Mutating a minibinder against a dirigent protein

The target is a dirigent protein from Nepetoideae: MARKLMLFHMLMALSMLTARLEARGKFPIVHFIDAMSRPIDLHIRSGGLSSSAQLQPGQDYGMRLKVDDVHSVMSVCGSTFASFNAYEPARDKGYAAVFWRGSYKGFYMSHNKVHWNLVARWEYE

The starting minibinder is: DEAELIKEVIVFVISKIISNIIAILEGNKSKEEKKKAIEQIEGYVKVLIRLIKKLEEELKKEQ

Here is the predicted structure of the unmutated complex.
Amino acid sequence: MARKLMLFHMLMALSMLTARLEARGKFPIVHFIDAMSRPIDLHIRSGGLSSSAQLQPGQDYGMRLKVDDVHSVMSVCGSTFASFNAYEPARDKGYAAVFWRGSYKGFYMSHNKVHWNLVARWEYE
Amino acid sequence: DEAELIKEVIVFVISKIISNIIAILEGNKSKEEKKKAIEQIEGYVKVLIRLIKKLEEELKKEQ
Repeated sequence: MARKLMLFHMLMALSMLTARLEARGKFPIVHFIDAMSRPIDLHIRSGGLSSSAQLQPGQDYGMRLKVDDVHSVMSVCGSTFASFNAYEPARDKGYAAVFWRGSYKGFYMSHNKVHWNLVARWEYE
Repeated sequence: DEAELIKEVIVFVISKIISNIIAILEGNKSKEEKKKAIEQIEGYVKVLIRLIKKLEEELKKEQ
């Protein structure tokens, strides 16, 4: 019991240290996590440049930013879509990472994978 | 620009619909694979219709 709890705390601390080391020499990383039971499409746009990706269930896709500008996303899943800004300088500058979790209700955002806020809901009909 | 994002996603969705249609027509797929492709086409078509409406709304804001 106590050894497993200590291991979890050590793993959490190591994860936080890893995120801080990445931030020291690089632009932040935006993560997209497919927490649904089906694929999620992402279309990401910043500065007139665009890219697309498809996530499989359980996949964590990391994208290191090249510029400190707004990165707009529209995501498609099944017969629905959701829109959100995956990165906003005013919100996200100063953090090593931004995490997005695509779930049943929509996309949750976190800077630490511990506290999640629902930011964008799937837009049905 | 929100309208440009919507336009790009419309094109993306259309390409996905076409890809699934081609997969069905080539005939190398099982019944189950074709059924899934049809379901994906249906989903993307519903998204496409709604994105066209959303684009119309966004273009009105630019007046």

All structures and outcomes here are computed predictions, and none has been tested at the bench.

What does Y44K+R50S do to the starting design? It is predicted to be very damaging. On the binder's second helix, Y44 hydrogen-bonds to target D41, while R50 bonds to the target's backbone at S79 and E123 and lies against F81, Y124 and E125. Lysine lacks the ring and serine the reach, but the mutant cannot be placed reliably, and either could be responsible.

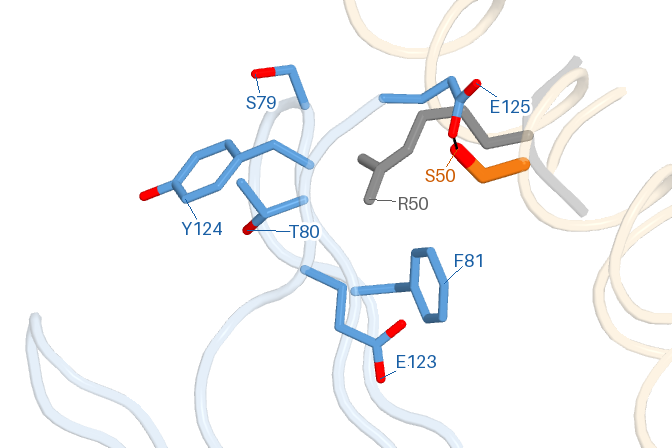
R50S, with the old side chain in gray, the new in orange, and target residues including S79, F81 and E123 in blue. Each close-up shows one of several predicted models, with close polar atoms joined by dashes; only those that persist from model to model count as bonds in the text.

How does L5Y+G43H fare? It ranks far lower. L5, on the first helix, rests against target R45 and M74, and G43, on the second, grazes target G78 and S79. The new rings may crowd these spots, though there is no dependable model to show it.

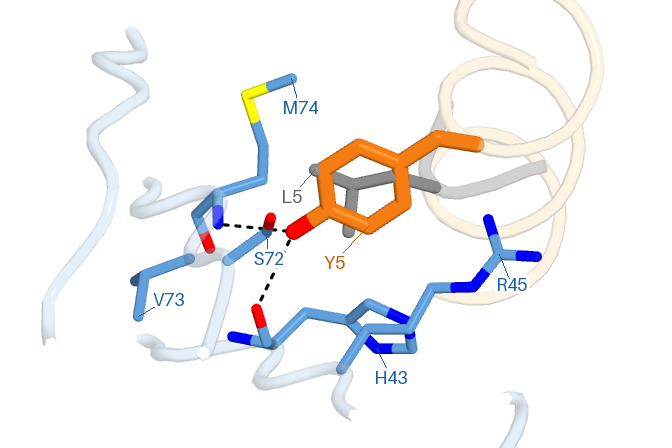
L5Y beside target H43, R45 and M74.

What about R50A+L51F? This mutant comes out far behind in the prediction. Alanine still touches target F81 but gives up arginine's backbone hydrogen bonds and its contact with target Y124 and E125, a likely cost. F51 meets target M74 and F81 as leucine does, so its share is unclear.

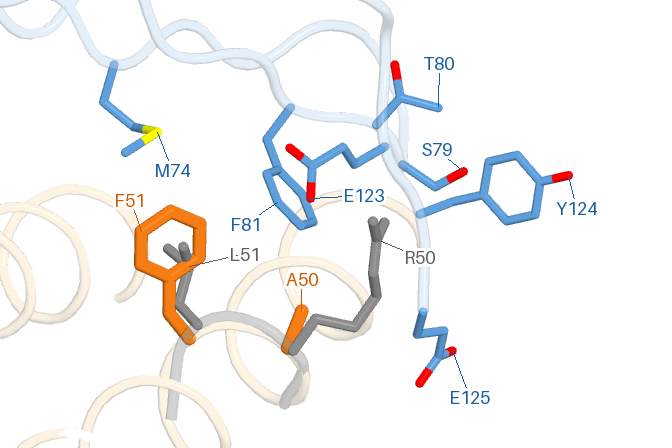
R50A+L51F with target M74, F81, Y124 and E125.

Does K16N+R50M make a difference? It is predicted to be harmless, ranking about level, and is not kept. On the first helix, K16N removes only a glancing contact with target D41. M50 loses the hydrogen bonds yet still lies along target F81, Y124 and E125, suggesting that a long nonpolar stretch matters more here than charge.

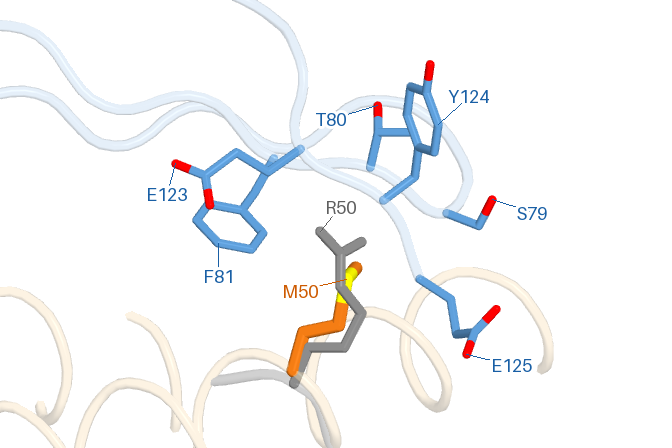
R50M near target F81, Y124 and E125.

What comes of A3K+G43P? The pair is predicted to be very harmful. Binder position 3 has no lasting target contact either way. P43 meets target S79, but neighbouring Y44 loses its hold on target D41 and V76. Proline lacks a backbone hydrogen-bond donor and may distort the second helix.

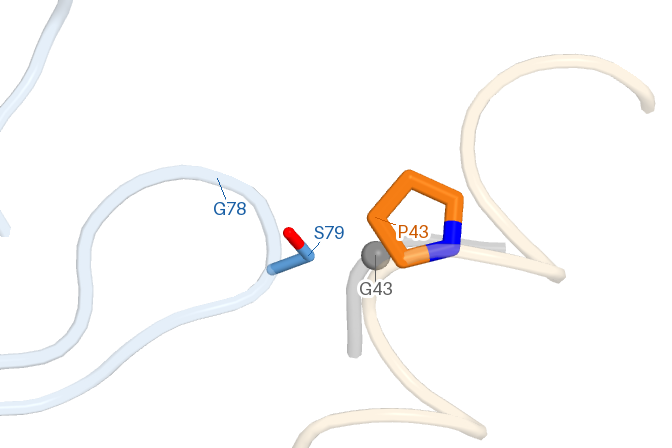
G43P beside target G78 and S79.

Where does L51M+K54R land? It ranks lower. Both second-helix residues keep their partners: M51 touches target M74 and F81, and R54 retains the contact with target F81 and the salt bridge to E123. The contacts do not explain the drop.

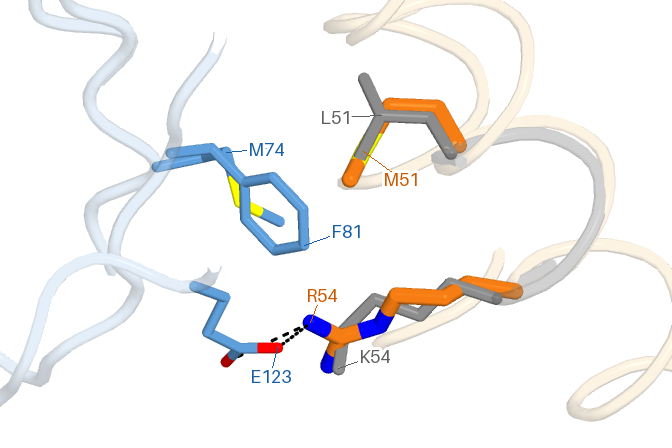
L51M+K54R with target M74, F81 and E123.

And G43T+K54N? It falls far behind in the prediction, with no trustworthy placement on the target. Short, neutral asparagine cannot reproduce K54's salt bridge to target E123, and threonine's branching tends to suit helices poorly. Either might contribute.

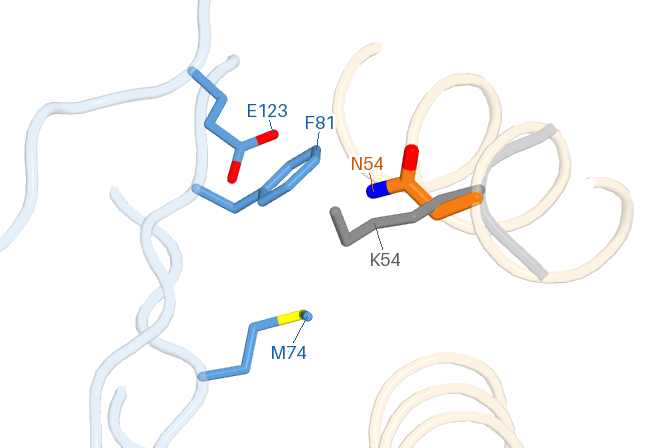
K54N, overlaid on the earlier design's pose, near target F81 and E123.

What is the effect of E8T+L51I? It is predicted to be severely damaging. On the first helix, E8 hydrogen-bonds to target H43 and S50 and forms a salt bridge with R45; threonine keeps none of this. I51 still meets target M74 and F81, while binder Y44 parts from target D41 and V76. Losing the glutamate's network is a plausible cause, though it is not isolated.

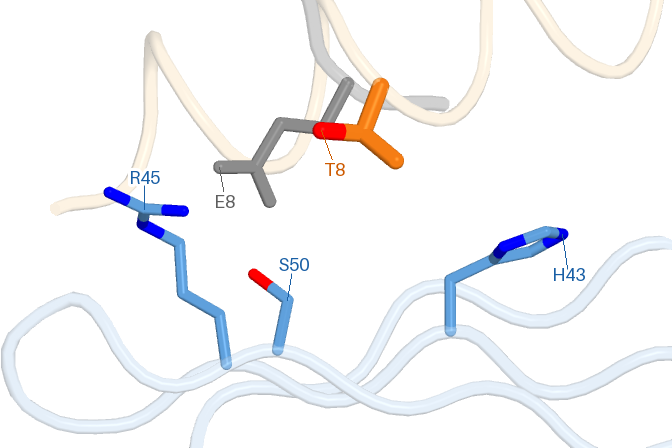
E8T with target H43, R45 and S50.

How does I6Q+E8P compare? It ranks much lower, and its position on the target is uncertain. I6 only brushes target M74, but glutamine could disturb the binder's own packing. Proline removes the carboxylate that engages target H43, R45 and S50, and may also bend the first helix.

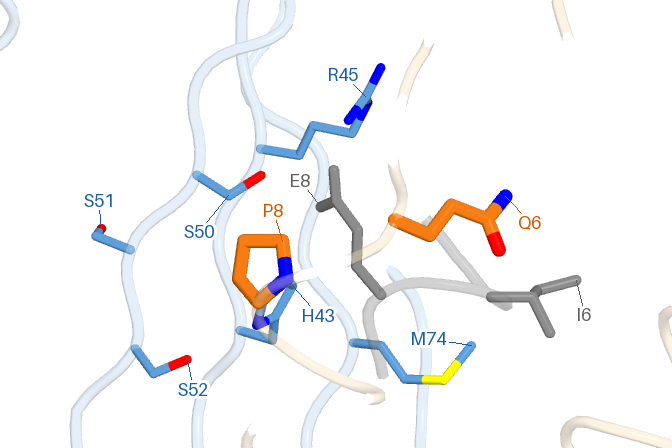
I6Q+E8P, overlaid on the earlier design's pose, near target H43, R45, S50 and M74.

What happens with E2Y+G43N? It is predicted to be helpful, and this mutant becomes the working design. Where E2 merely skims target S83, Y2 sets its ring against the nonpolar target M74. N43 settles against target G78 and S79, a loop that glycine hardly reaches. Either added contact could account for the gain.

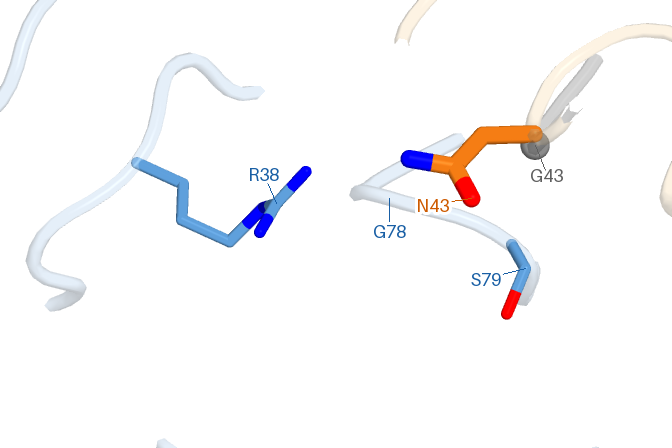
G43N beside target R38, G78 and S79.

What does F12M+R50M do on that background? It comes out ahead in the prediction, and both mutations join the working design. F12 rests on target D41 and S52, whereas M12 touches that area lightly, and binder K16 gains a salt bridge to target D41. M50 again sheds the backbone hydrogen bonds while staying against target F81, Y124 and E125. Since R50M is neutral alongside K16N, the gain may involve M12 and the new bridge, but no mutant isolates it.

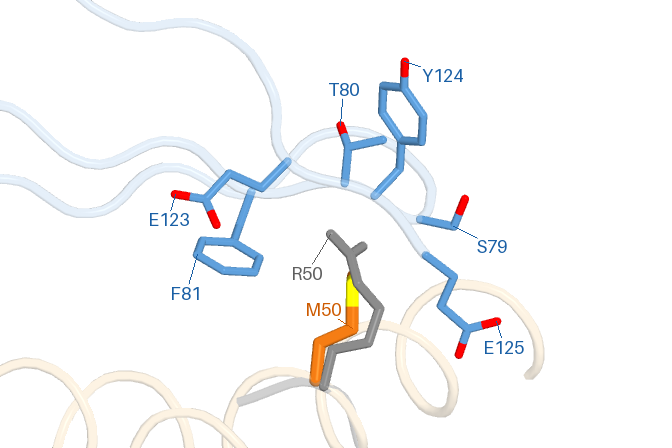
R50M with target S79, F81, Y124 and E125.

How does L5V+Y44F turn out? It is predicted to be very harmful, and no reliable complex emerges. Valine has less reach than leucine toward target R45 and M74, and phenylalanine lacks the hydroxyl with which Y44 bonds to target D41. At least one of these small changes appears to matter greatly.

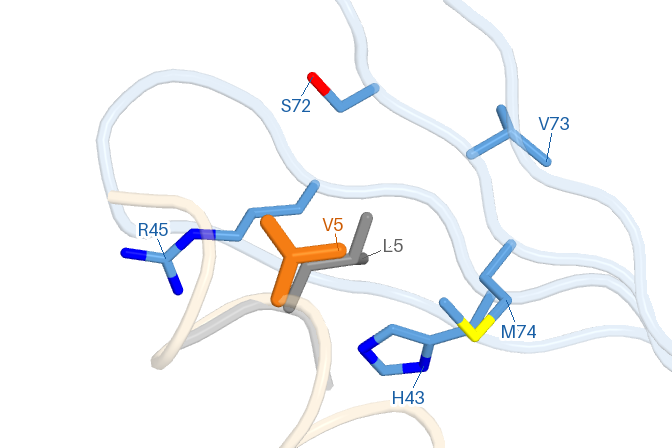
L5V, overlaid on the earlier design's pose, near target R45 and M74.

Where does M12R+M50Q stand? It ranks far lower than the working design, without a credible bound arrangement. Arginine brings a bulky charge to a position near target D41, L42 and V76. Glutamine approaches methionine in length, but its polar tip may suit target F81 and Y124 poorly without offering arginine's reach.

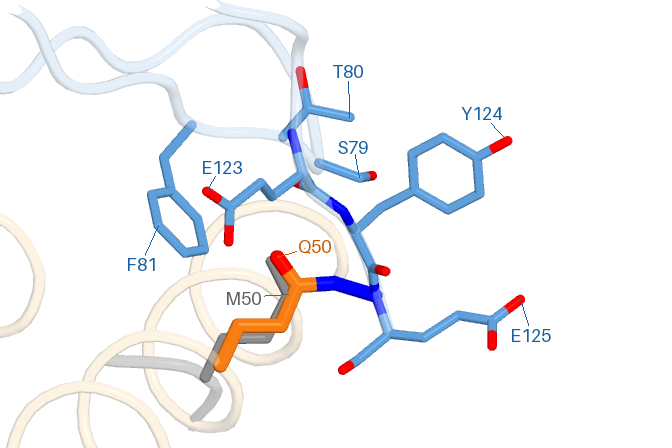
M50Q beside target F81, Y124 and E125.

Does E4Q+K16N shift anything? It is predicted to be tolerated, with no clear change, and is not carried forward. Q4 sits more closely against target R45, which binder L5 leaves. N16 gives up the salt bridge to target D41, while binder M12 moves against that residue. The bridge seems dispensable, or the new contacts offset its loss.

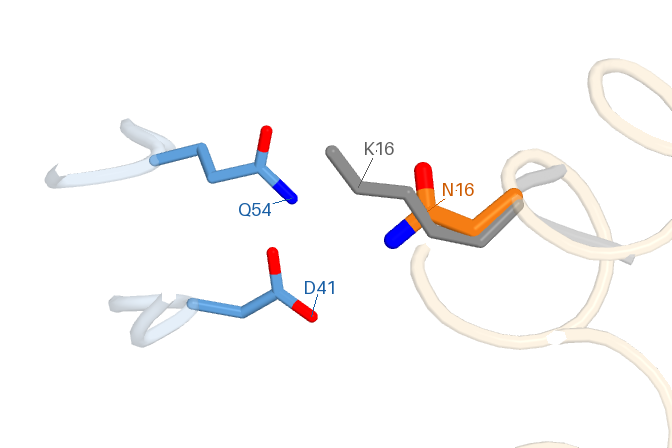
K16N with target D41 and Q54.

What follows from E8D+L51F? The mutant comes out far behind in the prediction. The shorter D8 holds target H43 and the salt bridge to R45 but loses the hydrogen bond to S50. F51 stays on target M74 and F81, yet binder Y2, L5 and V9 each lose a contact. The shorter acid, the larger ring or both may displace the first helix.

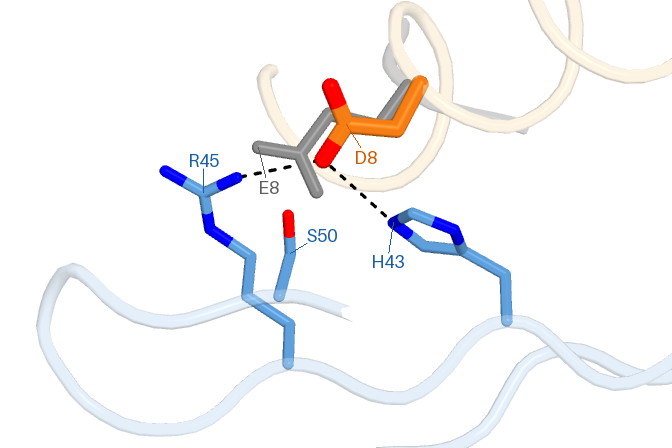
E8D near target H43, R45 and S50.

What does K46R+L51G bring? It is predicted to be highly damaging. On the second helix, R46 touches target S79 just as lysine does. Glycine, however, abandons target M74 and F81, and binder V47 slips off target T80. The missing leucine is the likelier cause, as glycine both leaves a gap and loosens helices.

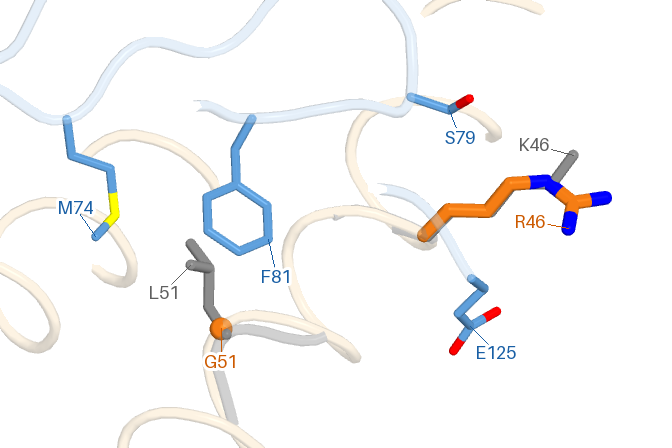
K46R+L51G with target M74, S79 and F81.

The best design overall carries E2Y+F12M+G43N+R50M and ranks far higher than the start, with a confidently predicted interface: DYAELIKEVIVMVISKIISNIIAILEGNKSKEEKKKAIEQIENYVKVLIMLIKKLEEELKKEQ

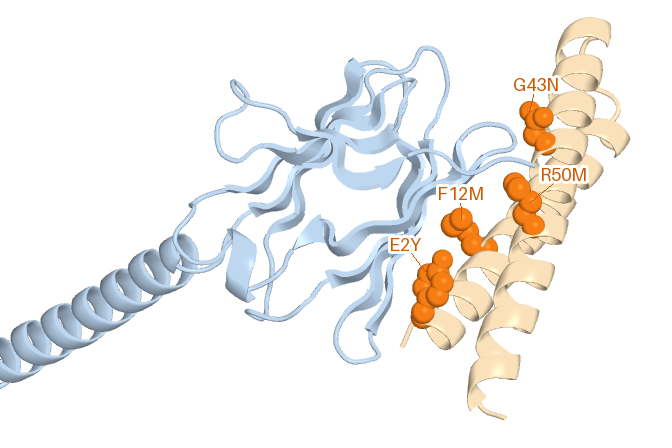
The final complex, with the target in pale blue, the binder in pale orange and the mutated side chains as orange spheres.

What, then, does this target want from a binder? The predictions favor nonpolar cover for target M74 and F81, supplied by binder Y2, L5, V9, M50 and L51, with V47 against target V76. Position 50 does best with a long side chain, methionine or arginine. Leucine remains the choice at 5 and 51, where every replacement ranks lower, though always with a second mutation.

Around that patch, the predictions favor glutamate at binder position 8 for target H43, R45 and S50, tyrosine at 44 for target D41, and lysine at 54 for target E123. Asparagine at 43 and methionine at 12 belong to the preferred pairs, while positions 4 and 16 appear forgiving. They argue against proline in either helix, against shortening the side chains at 8, 50 and 51, and against assuming that a chemically similar replacement is safe.